This site asks a binder to cover a helical surface of mixed character: aromatic and aliphatic side chains lie among lysines, glutamines and a glutamate, so the nonpolar parts must be buried without stranding the polar ones. The target is a metal-dependent phosphohydrolase from Zunongwangia, possibly a single domain of it, and the binder is a nanobody. All the structures and outcomes here are computed predictions, judged at the interface, and none is measured.

Target sequence: MLIDEVKSYCEELLSSQSCKEMSFHNLEHTRDVVANIKTIGKSMGLSASFMEPVIIAGWFHDTGFLKSYKEHEKYSAVFAYQFLSAKDWPIEKIKIVTNCIQSTHMPQEPCCLEAEVLCDADIFHLGTSKFIGRNQLLRKEWEEKLRQQYGEESWLRLNIQFLSQQHFFTHYGRTILAQGKCQNINFLKNKLIKITKSASAKMKSNCA

Starting nanobody: EVQLVESGGGLVQAGGSLRLSCVASGIISDDDAIAWYRQPPGNERDWVATIFEELIMYADSVKGRFTVSRDNAKNTLYLQMNSLEPEDTATYYCWDFFEDIWGQGTLVTVSS

Computed backbone of the complex, before any changes:
């Protein structure tokens, strides 16, 4: 089965030492994204034939990190194209896969349901209780790969802004995941209030 | 806007060789993905080869006979075709993956 071949191929690529050292964009993330695609598709009653190119896109979508941290989506899309071309897939079906992958580039602007499913699957954790743990892994990866250091307040403000601006595209995302995202935003805002209240209290006592 | 122009097609005897060129109007770099396709008379376009950085892939039907190369200084992609067979008769196109732009094609006819 083609999906099984894609899975084996991508698991081997993503098992490299450079991918193992990535705290967020690793093989486990890709496995989670593929599982999320299936969850969304099942919830929305999407057929197996509709889902096949989306699942393939999910397996390939982060393989481009092997070549470049920045703009990895374009490398991922070419890797998927080359693999599927060698399997004699028609170019029109391959374009569905590669368009889905390229749509994961931030800010996400999917133009079809297939791409919407992958985009929501890629940020699925924003709408779940796994968000805080996954977010700490992303912070660690950015500090290592982008040579940036974040204080607690600046990280909270960055993520509150990002979650507030980011939206889910599928019906499942807009109904089920959006509720969890709202809870995560409130958690971050409450944490920010505690930090700024402490700072405000010190400021008031100093300004007598 | 990138434009692609193929050249080098023509009539050749079976067993012969031919080199096609694909010249881009814009700058081509190693991080561009460019492919060769061919369309036999009355048929759909078939994938021939793709070059992306150091990775070059070929269709099984042309492996060992065709070679793709790139000259970034000239913004040119080449397709060297050896041991040509009548089945290789087709219009050959180059395609820019990221821009989704096709050239106009160059006709190759292999006579028996």
């Amino acid at each position: 089965m083609l999906i099984d071949e894609v899975k084996s191929y991508c698991e081997e690529l993503l098992s490299s030492q450079s991918c193992k050292e990535m705290s967020f964009h690793n093989l486990e993330h890709t496995r989670d994204v593929v599982a999320n695609i299936k969850t969304i598709g099942k919830s929305m009653g999407l057929s197996a034939s509709f889902m096949e190119p989306v699942i393939i896109a999910g397996w390939f979508h982060d393989t481009g990190f092997l070549k470049s941290y920045k703009e990895h989506e374009k490398y991922s899309a070419v890797f998927a194209y080359q693999f599927l071309s060698a399997k004699d897939w028609p170019i029109e079906k391959i374009k569905i896969v590669t368009n889905c992958i390229q749509s994961t580039h931030m800010p996400q602007e999917p133009c079809c349901l297939e791409a919407e499913v992958l985009c929501d699957a890629d940020i699925f954790h924003l709408g779940t209780s796994k968000f805080i743990g996954r977010n700490q892994l992303l912070r660690k990866e950015w500090e290592e790969k982008l040579r940036q250091q974040y204080g607690e307040e600046s990280w909270l403000r960055l993520n509150i802004q990002f979650l507030s601006q980011q939206h889910f595209f599928t019906h499942y995302g807009r109904t089920i995941l959006a509720q969890g995202k709202c809870q995560n935003i409130n958690f971050l805002k409450n944490k920010l209030i505690k930090i700024t209240k402490s700072a405000s209290a010190k400021m008031k006592s100093n300004c007598a | 806007e990138v434009q692609l122009v193929e050249s080098g097609g023509g009539l050749v005897q079976a067993g012969g060789s031919l080199r096609l060129s694909c010249v881009a109007s814009g700058i081509i770099s190693d991080d561009d993905a460019i492919a060769w396709y061919r369309q036999p008379p009355g048929n759909e376009r078939d994938w021939v080869a793709t070059i992306f950085e150091e990775l070059i892939m070929y269709a099984d039907s042309v492996k060992g006979r065709f070679t793709v190369s790139r000259d970034n200084a000239k913004n040119t992609l080449y397709l060297q075709m050896n041991s040509l067979e009548p089945e290789d008769t087709a219009t050959y196109y180059c395609w820019d993956f990221f821009e989704d732009i096709w050239g106009q094609g160059t006709l190759v006819t292999v006579s028996s």

Residues are numbered sequentially along each chain, with no antibody numbering scheme. At the start, the binder's Tyr37, Thr50, Trp95 and Phe97 gather around target Tyr81, while its Phe52 and Phe98 cover target Val78. At the margins, binder Glu53 and Glu54 pair with target Lys67, and binder Asp100 with target Lys95. Each candidate is made from the parent, the best design so far, and compared with it.

When introduced into the starting binder, methionine 57 to arginine improves predicted binding. Both side chains lie against target Gln82 from CDR2, so the contacts alone do not explain the gain. Perhaps arginine suits a polar neighbour because its long stem can pack while its charged tip stays in water. This candidate becomes the parent.

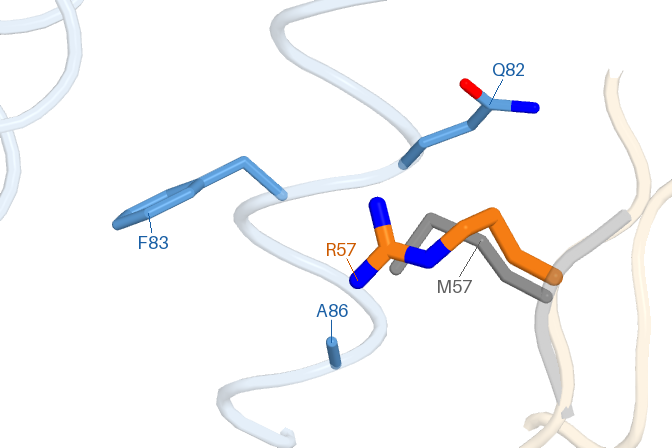
Methionine 57 to arginine beside target Gln82, Phe83 and Ala86, with the old side chain gray, the new one orange and target residues blue. Each close-up shows one of several predicted models, with close polar atoms joined by dashes; a bond that most other predictions lack is treated as absent in the text.

If glutamate 54 to threonine, leucine 55 to phenylalanine and arginine 57 to leucine are introduced together, the prediction is weaker binding. Thr54 gives up the salt bridge to target Lys67, while Phe55 still touches Lys67 and Phe79, and Leu57 still touches Gln82. Binder Asp31 gains a salt bridge to target Lys74. The lost charge pair is a plausible cost, though these CDR2 mutations cannot be separated. The parent stays.

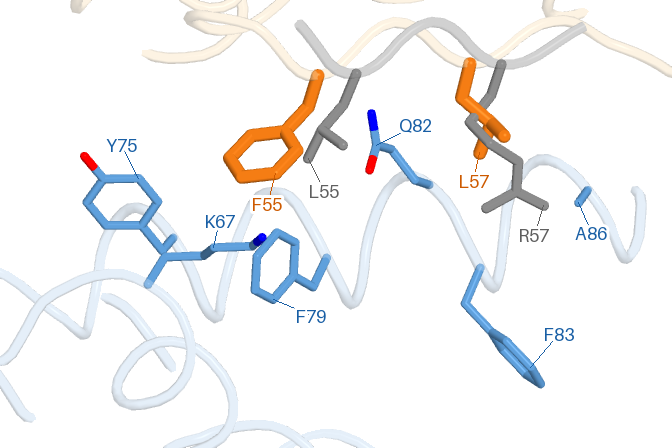
Leucine 55 to phenylalanine and arginine 57 to leucine, with target Lys67, Phe79 and Gln82.

Modelled binding after glutamate 53 to histidine, glutamate 54 to aspartate and glutamate 99 to lysine is improved. His53 rests on target Tyr75 without the glutamate's hydrogen bond, and the shorter Asp54 keeps the bridge to Lys67. Position 99 in CDR3 has no steady contact either way. Binder Trp47 and Phe52 pick up target Tyr81 and Lys74 respectively, although binder Asp31 now sits near the like charge of target Glu71. No single mutation can take the credit, and all three are carried forward.

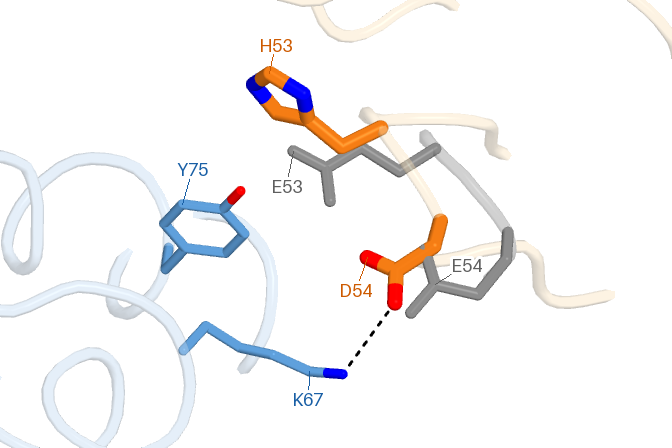
Glutamate 53 to histidine and glutamate 54 to aspartate, with target Lys67 and Tyr75.

Introducing phenylalanine 98 to isoleucine greatly impairs predicted binding. The CDR3 ring spans target Lys74, Val78 and Gln102, whereas isoleucine reaches only Gln102. Neighbouring binder Phe97 also lets go of target Ala77 and Thr98, and new contacts from CDR1 and CDR2 do not compensate. Being hydrophobic is apparently not enough here, and the parent keeps its phenylalanine.

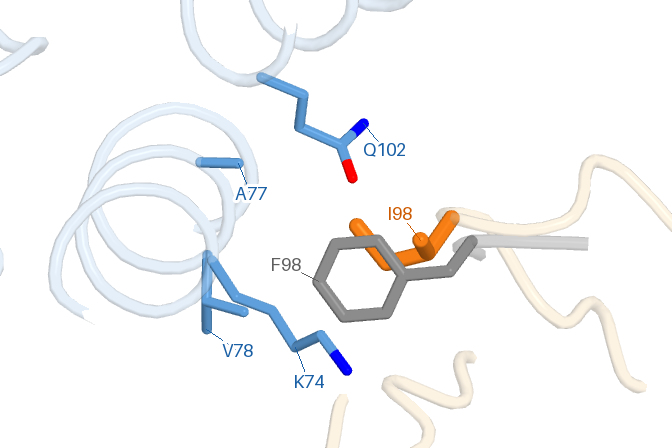
Phenylalanine 98 to isoleucine among target Lys74, Ala77, Val78 and Gln102.

If phenylalanine 98 to aspartate is introduced, the computed verdict is a large impairment. Aspartate forms a salt bridge with target Lys74 but abandons Val78 and Gln102, and binder Phe97 again loses Ala77. Together with the isoleucine result, this suggests that a broad ring across Val78 and the lysine's stem is worth more than a charge at the lysine's tip. The mutation is dropped.

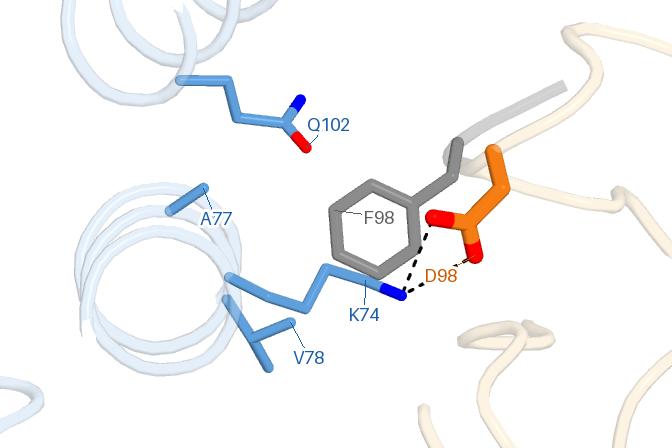
Phenylalanine 98 to aspartate, with target Lys74, Val78 and Gln102.

Predicted binding after phenylalanine 97 to valine is about the same. Valine holds on to target Tyr81 but loses Ala77 and Thr98. Binder Phe98 takes over Ala77 and binder Leu55 gains Val78, which may be why the smaller side chain is tolerated. With no clear gain, the parent stays.

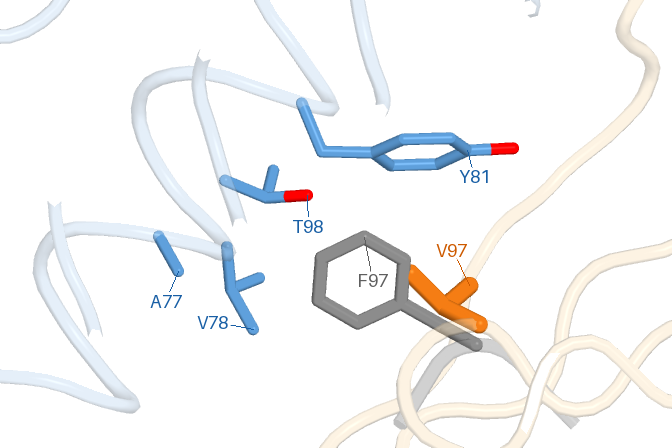
Phenylalanine 97 to valine beside target Ala77, Tyr81 and Thr98.

Together, aspartate 31 to serine, aspartate 54 to leucine and phenylalanine 98 to methionine severely impair predicted binding. The complex cannot be modelled with confidence, so there are no new contacts to read. The mutations remove a charge near target Glu71, the partner of Lys67 and the ring over Val78. Losing that ring fits the earlier results at 98, but is not isolated here. None is kept.

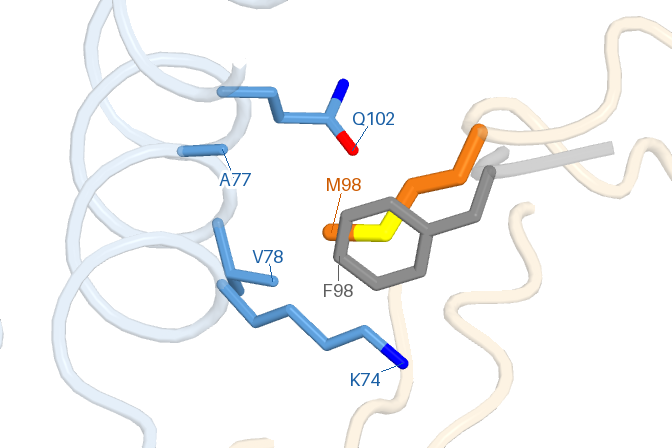
Phenylalanine 98 to methionine, with target Lys74, Val78 and Gln102.

If phenylalanine 52 to tyrosine is introduced, the prediction is improved binding. The CDR2 ring keeps its place against target Lys74, Tyr75 and Val78, and binder Asp31 gains a salt bridge to Lys74. The hydroxyl shows no hydrogen bond of its own, so it may simply suit the patch's polar rim or help the neighbouring loop settle. This candidate is the new parent.

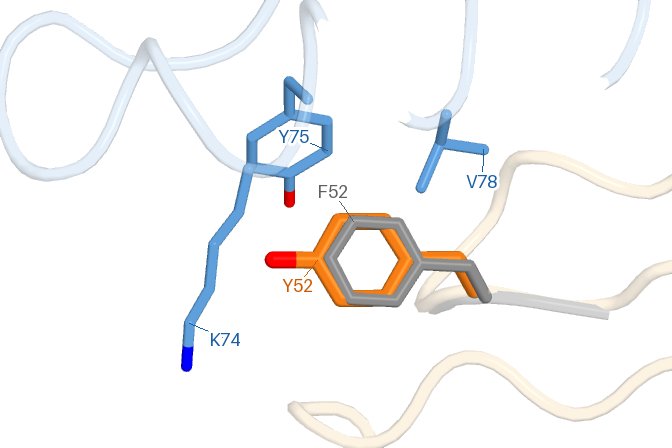
Phenylalanine 52 to tyrosine against target Lys74, Tyr75 and Val78.

Computed binding after arginine 57 to tyrosine is reduced. Tyrosine still touches target Gln82, but binder Thr50 loses its contact with that glutamine, and the backbone of binder Leu55 loses its hydrogen bond to it. Binder Ala35 also slips off Tyr81. A stiff ring seems to disturb the arrangement around Gln82, so Arg57 stays.

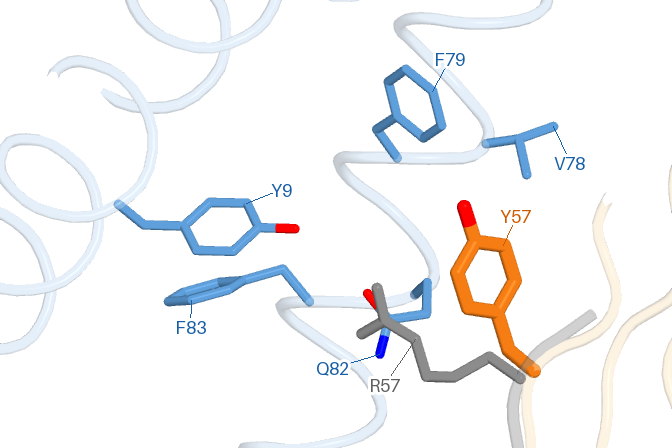
Arginine 57 to tyrosine near target Phe79, Gln82 and Phe83.

When introduced into the parent, isoleucine 28 to leucine has essentially no effect on predicted binding. Neither isomer makes steady contact with the target from this CDR1 position, and the loss of binder Thr50's contact with Gln82 costs nothing evident. The parent is retained.

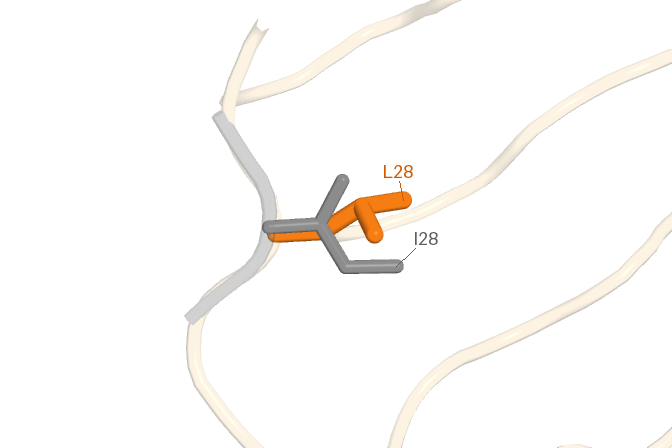
Isoleucine 28 to leucine, with no target residue close enough to draw.

With alanine 35 to valine, phenylalanine 97 to tyrosine and phenylalanine 98 to glycine, the computed verdict is a large impairment. No reliable binding arrangement emerges. In the parent, positions 35 and 97 both touch target Tyr81, so larger residues could crowd it, while glycine strips away the ring over Val78. Any of these could contribute, and all are discarded.

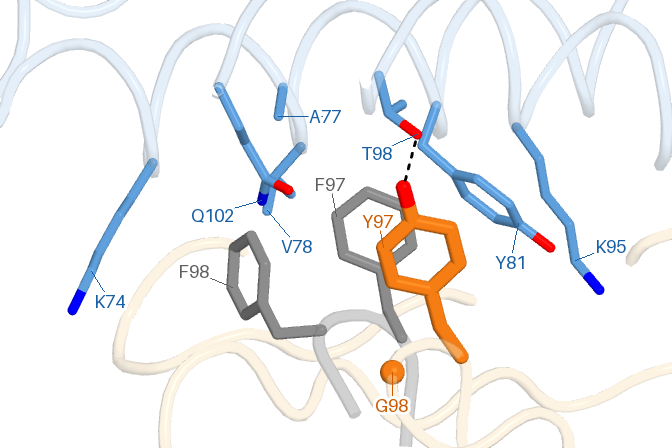
Phenylalanine 97 to tyrosine and phenylalanine 98 to glycine, with target Lys74, Val78 and Tyr81.

Predicted binding after threonine 50 to proline, tyrosine 52 to tryptophan and leucine 55 to tyrosine is sharply reduced. Again the binder's placement is too uncertain to interpret. The parent uses these CDR2 residues to follow the target helix from Lys74 to Gln82. Proline could distort the strand and the larger rings could overfill the space, but both ideas are conjecture. The parent stays.

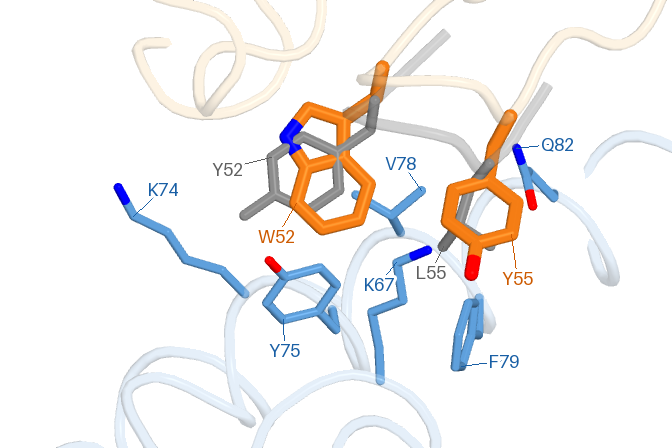
Leucine 55 to tyrosine and tyrosine 52 to tryptophan, with target Tyr75, Val78 and Phe79.

Introduced together, threonine 50 to arginine, aspartate 54 to proline and isoleucine 56 to methionine greatly impair modelled binding. The binder shifts on the target. Arg50 meets Ile91 in place of Tyr81 and Gln82, Pro54 loses the Lys67 bridge, and Met56 loses a marginal contact with Gln82. Binder Ala33 and Tyr52 move onto Tyr81, but Tyr37's hydrogen bond to it goes, as does Asp31's bridge to Lys74. Arginine may be too long for threonine's place, though it is not tested alone. The candidate is set aside.

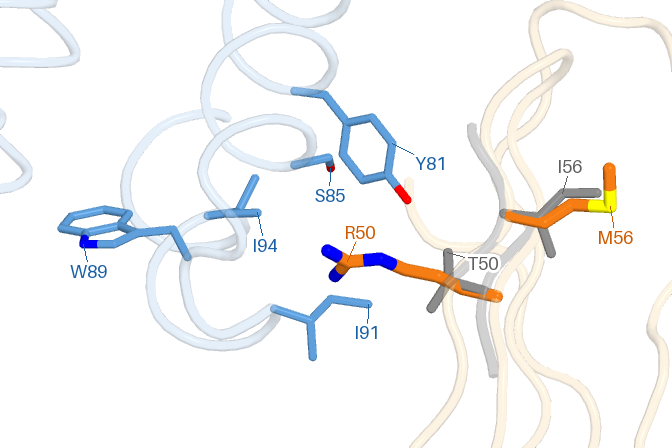
Threonine 50 to arginine and isoleucine 56 to methionine near target Tyr81, Ser85 and Ile91, with the old binder laid onto the new pose.

If alanine 35 to tryptophan, threonine 50 to methionine and arginine 57 to tyrosine are introduced, the prediction is weaker binding. Trp35 keeps target Tyr81 and Tyr57 keeps Gln82, but Met50 only grazes Val78 and Gln82. Binder Trp47 lifts off Tyr81 and Ser85, and Asp31 loses its bridge to Lys74. The added bulk may prop the surfaces apart, although Tyr57 is already unfavourable by itself. The parent stands.

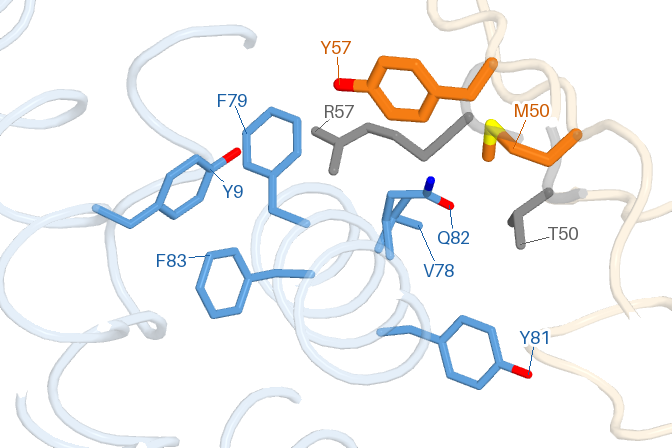
Arginine 57 to tyrosine and threonine 50 to methionine, with target Val78, Tyr81 and Gln82.

Computed binding after serine 29 to threonine is essentially unchanged. Neither residue makes lasting contact with the target, so the extra methyl in CDR1 presumably has nothing to bury against. Serine stays.

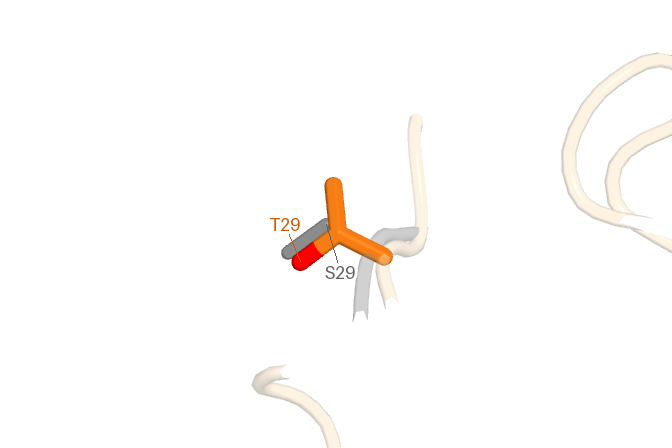
Serine 29 to threonine, with no target residue near enough to show.

When combined, aspartate 31 to asparagine, alanine 35 to glycine and threonine 50 to isoleucine severely impair predicted binding. Asn31 escapes the like charge of target Glu71 but trades the Lys74 salt bridge for a glancing contact. Gly35 and Ile50 both lose Tyr81, and Ile50 only brushes Gln82. Binder Leu55 also loses Lys67 and its backbone hydrogen bond to Gln82, and binder Trp47 loses Ala86. The loosening is too widespread to assign to one mutation, and none is kept.

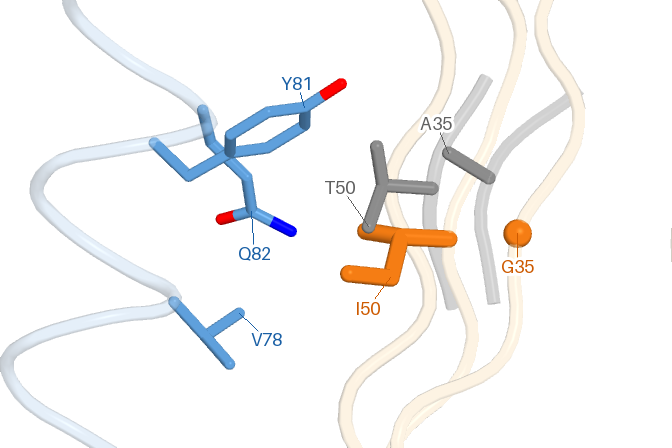
Threonine 50 to isoleucine and alanine 35 to glycine, with target Val78, Tyr81 and Gln82.

The best design overall is the candidate that introduced Tyr52, which also carries His53, Asp54, Arg57 and Lys99. It is predicted to bind far better than the start, with moderate confidence in the modelled interface.

Final sequence: EVQLVESGGGLVQAGGSLRLSCVASGIISDDDAIAWYRQPPGNERDWVATIYHDLIRYADSVKGRFTVSRDNAKNTLYLQMNSLEPEDTATYYCWDFFKDIWGQGTLVTVSS

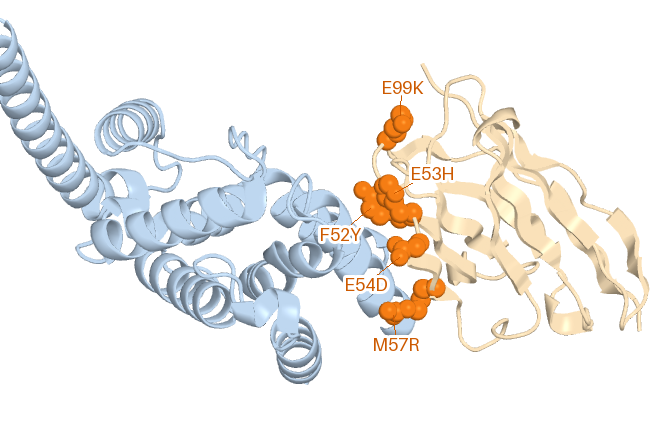
The whole final complex, with the target pale blue, the binder pale orange and side chains that differ from the start as orange spheres.

For this target, the predictions favour a binder that covers Val78 and Lys74 with aromatic rings: phenylalanine at 98, where isoleucine and aspartate are each very costly, and tyrosine at 52. Target Tyr81 is enclosed by binder Ala35, Tyr37, Trp47, Thr50, Trp95 and Phe97, with Trp102 on nearby Ile91, though the framework and Trp95 go untested. Position 97 accepts a smaller hydrophobic residue. Alanine at 35 and threonine at 50 look safest, since every candidate that replaces them fares worse, always alongside other mutations.

Around the rim, the models favour arginine at 57 over methionine or tyrosine beside target Gln82. The best design also keeps leucine at 55 against Phe79, histidine at 53 on Tyr75, and acids at 54, 31 and 100 facing Lys67, Lys74 and Lys95, although their separate worth is unresolved. Conservative swaps at 28 and 29 offer nothing. What the predictions argue against is giving up the ring at 98, even for a salt bridge, and, less certainly, disturbing the close fit around Tyr81 and Gln82 or removing the acid at 54.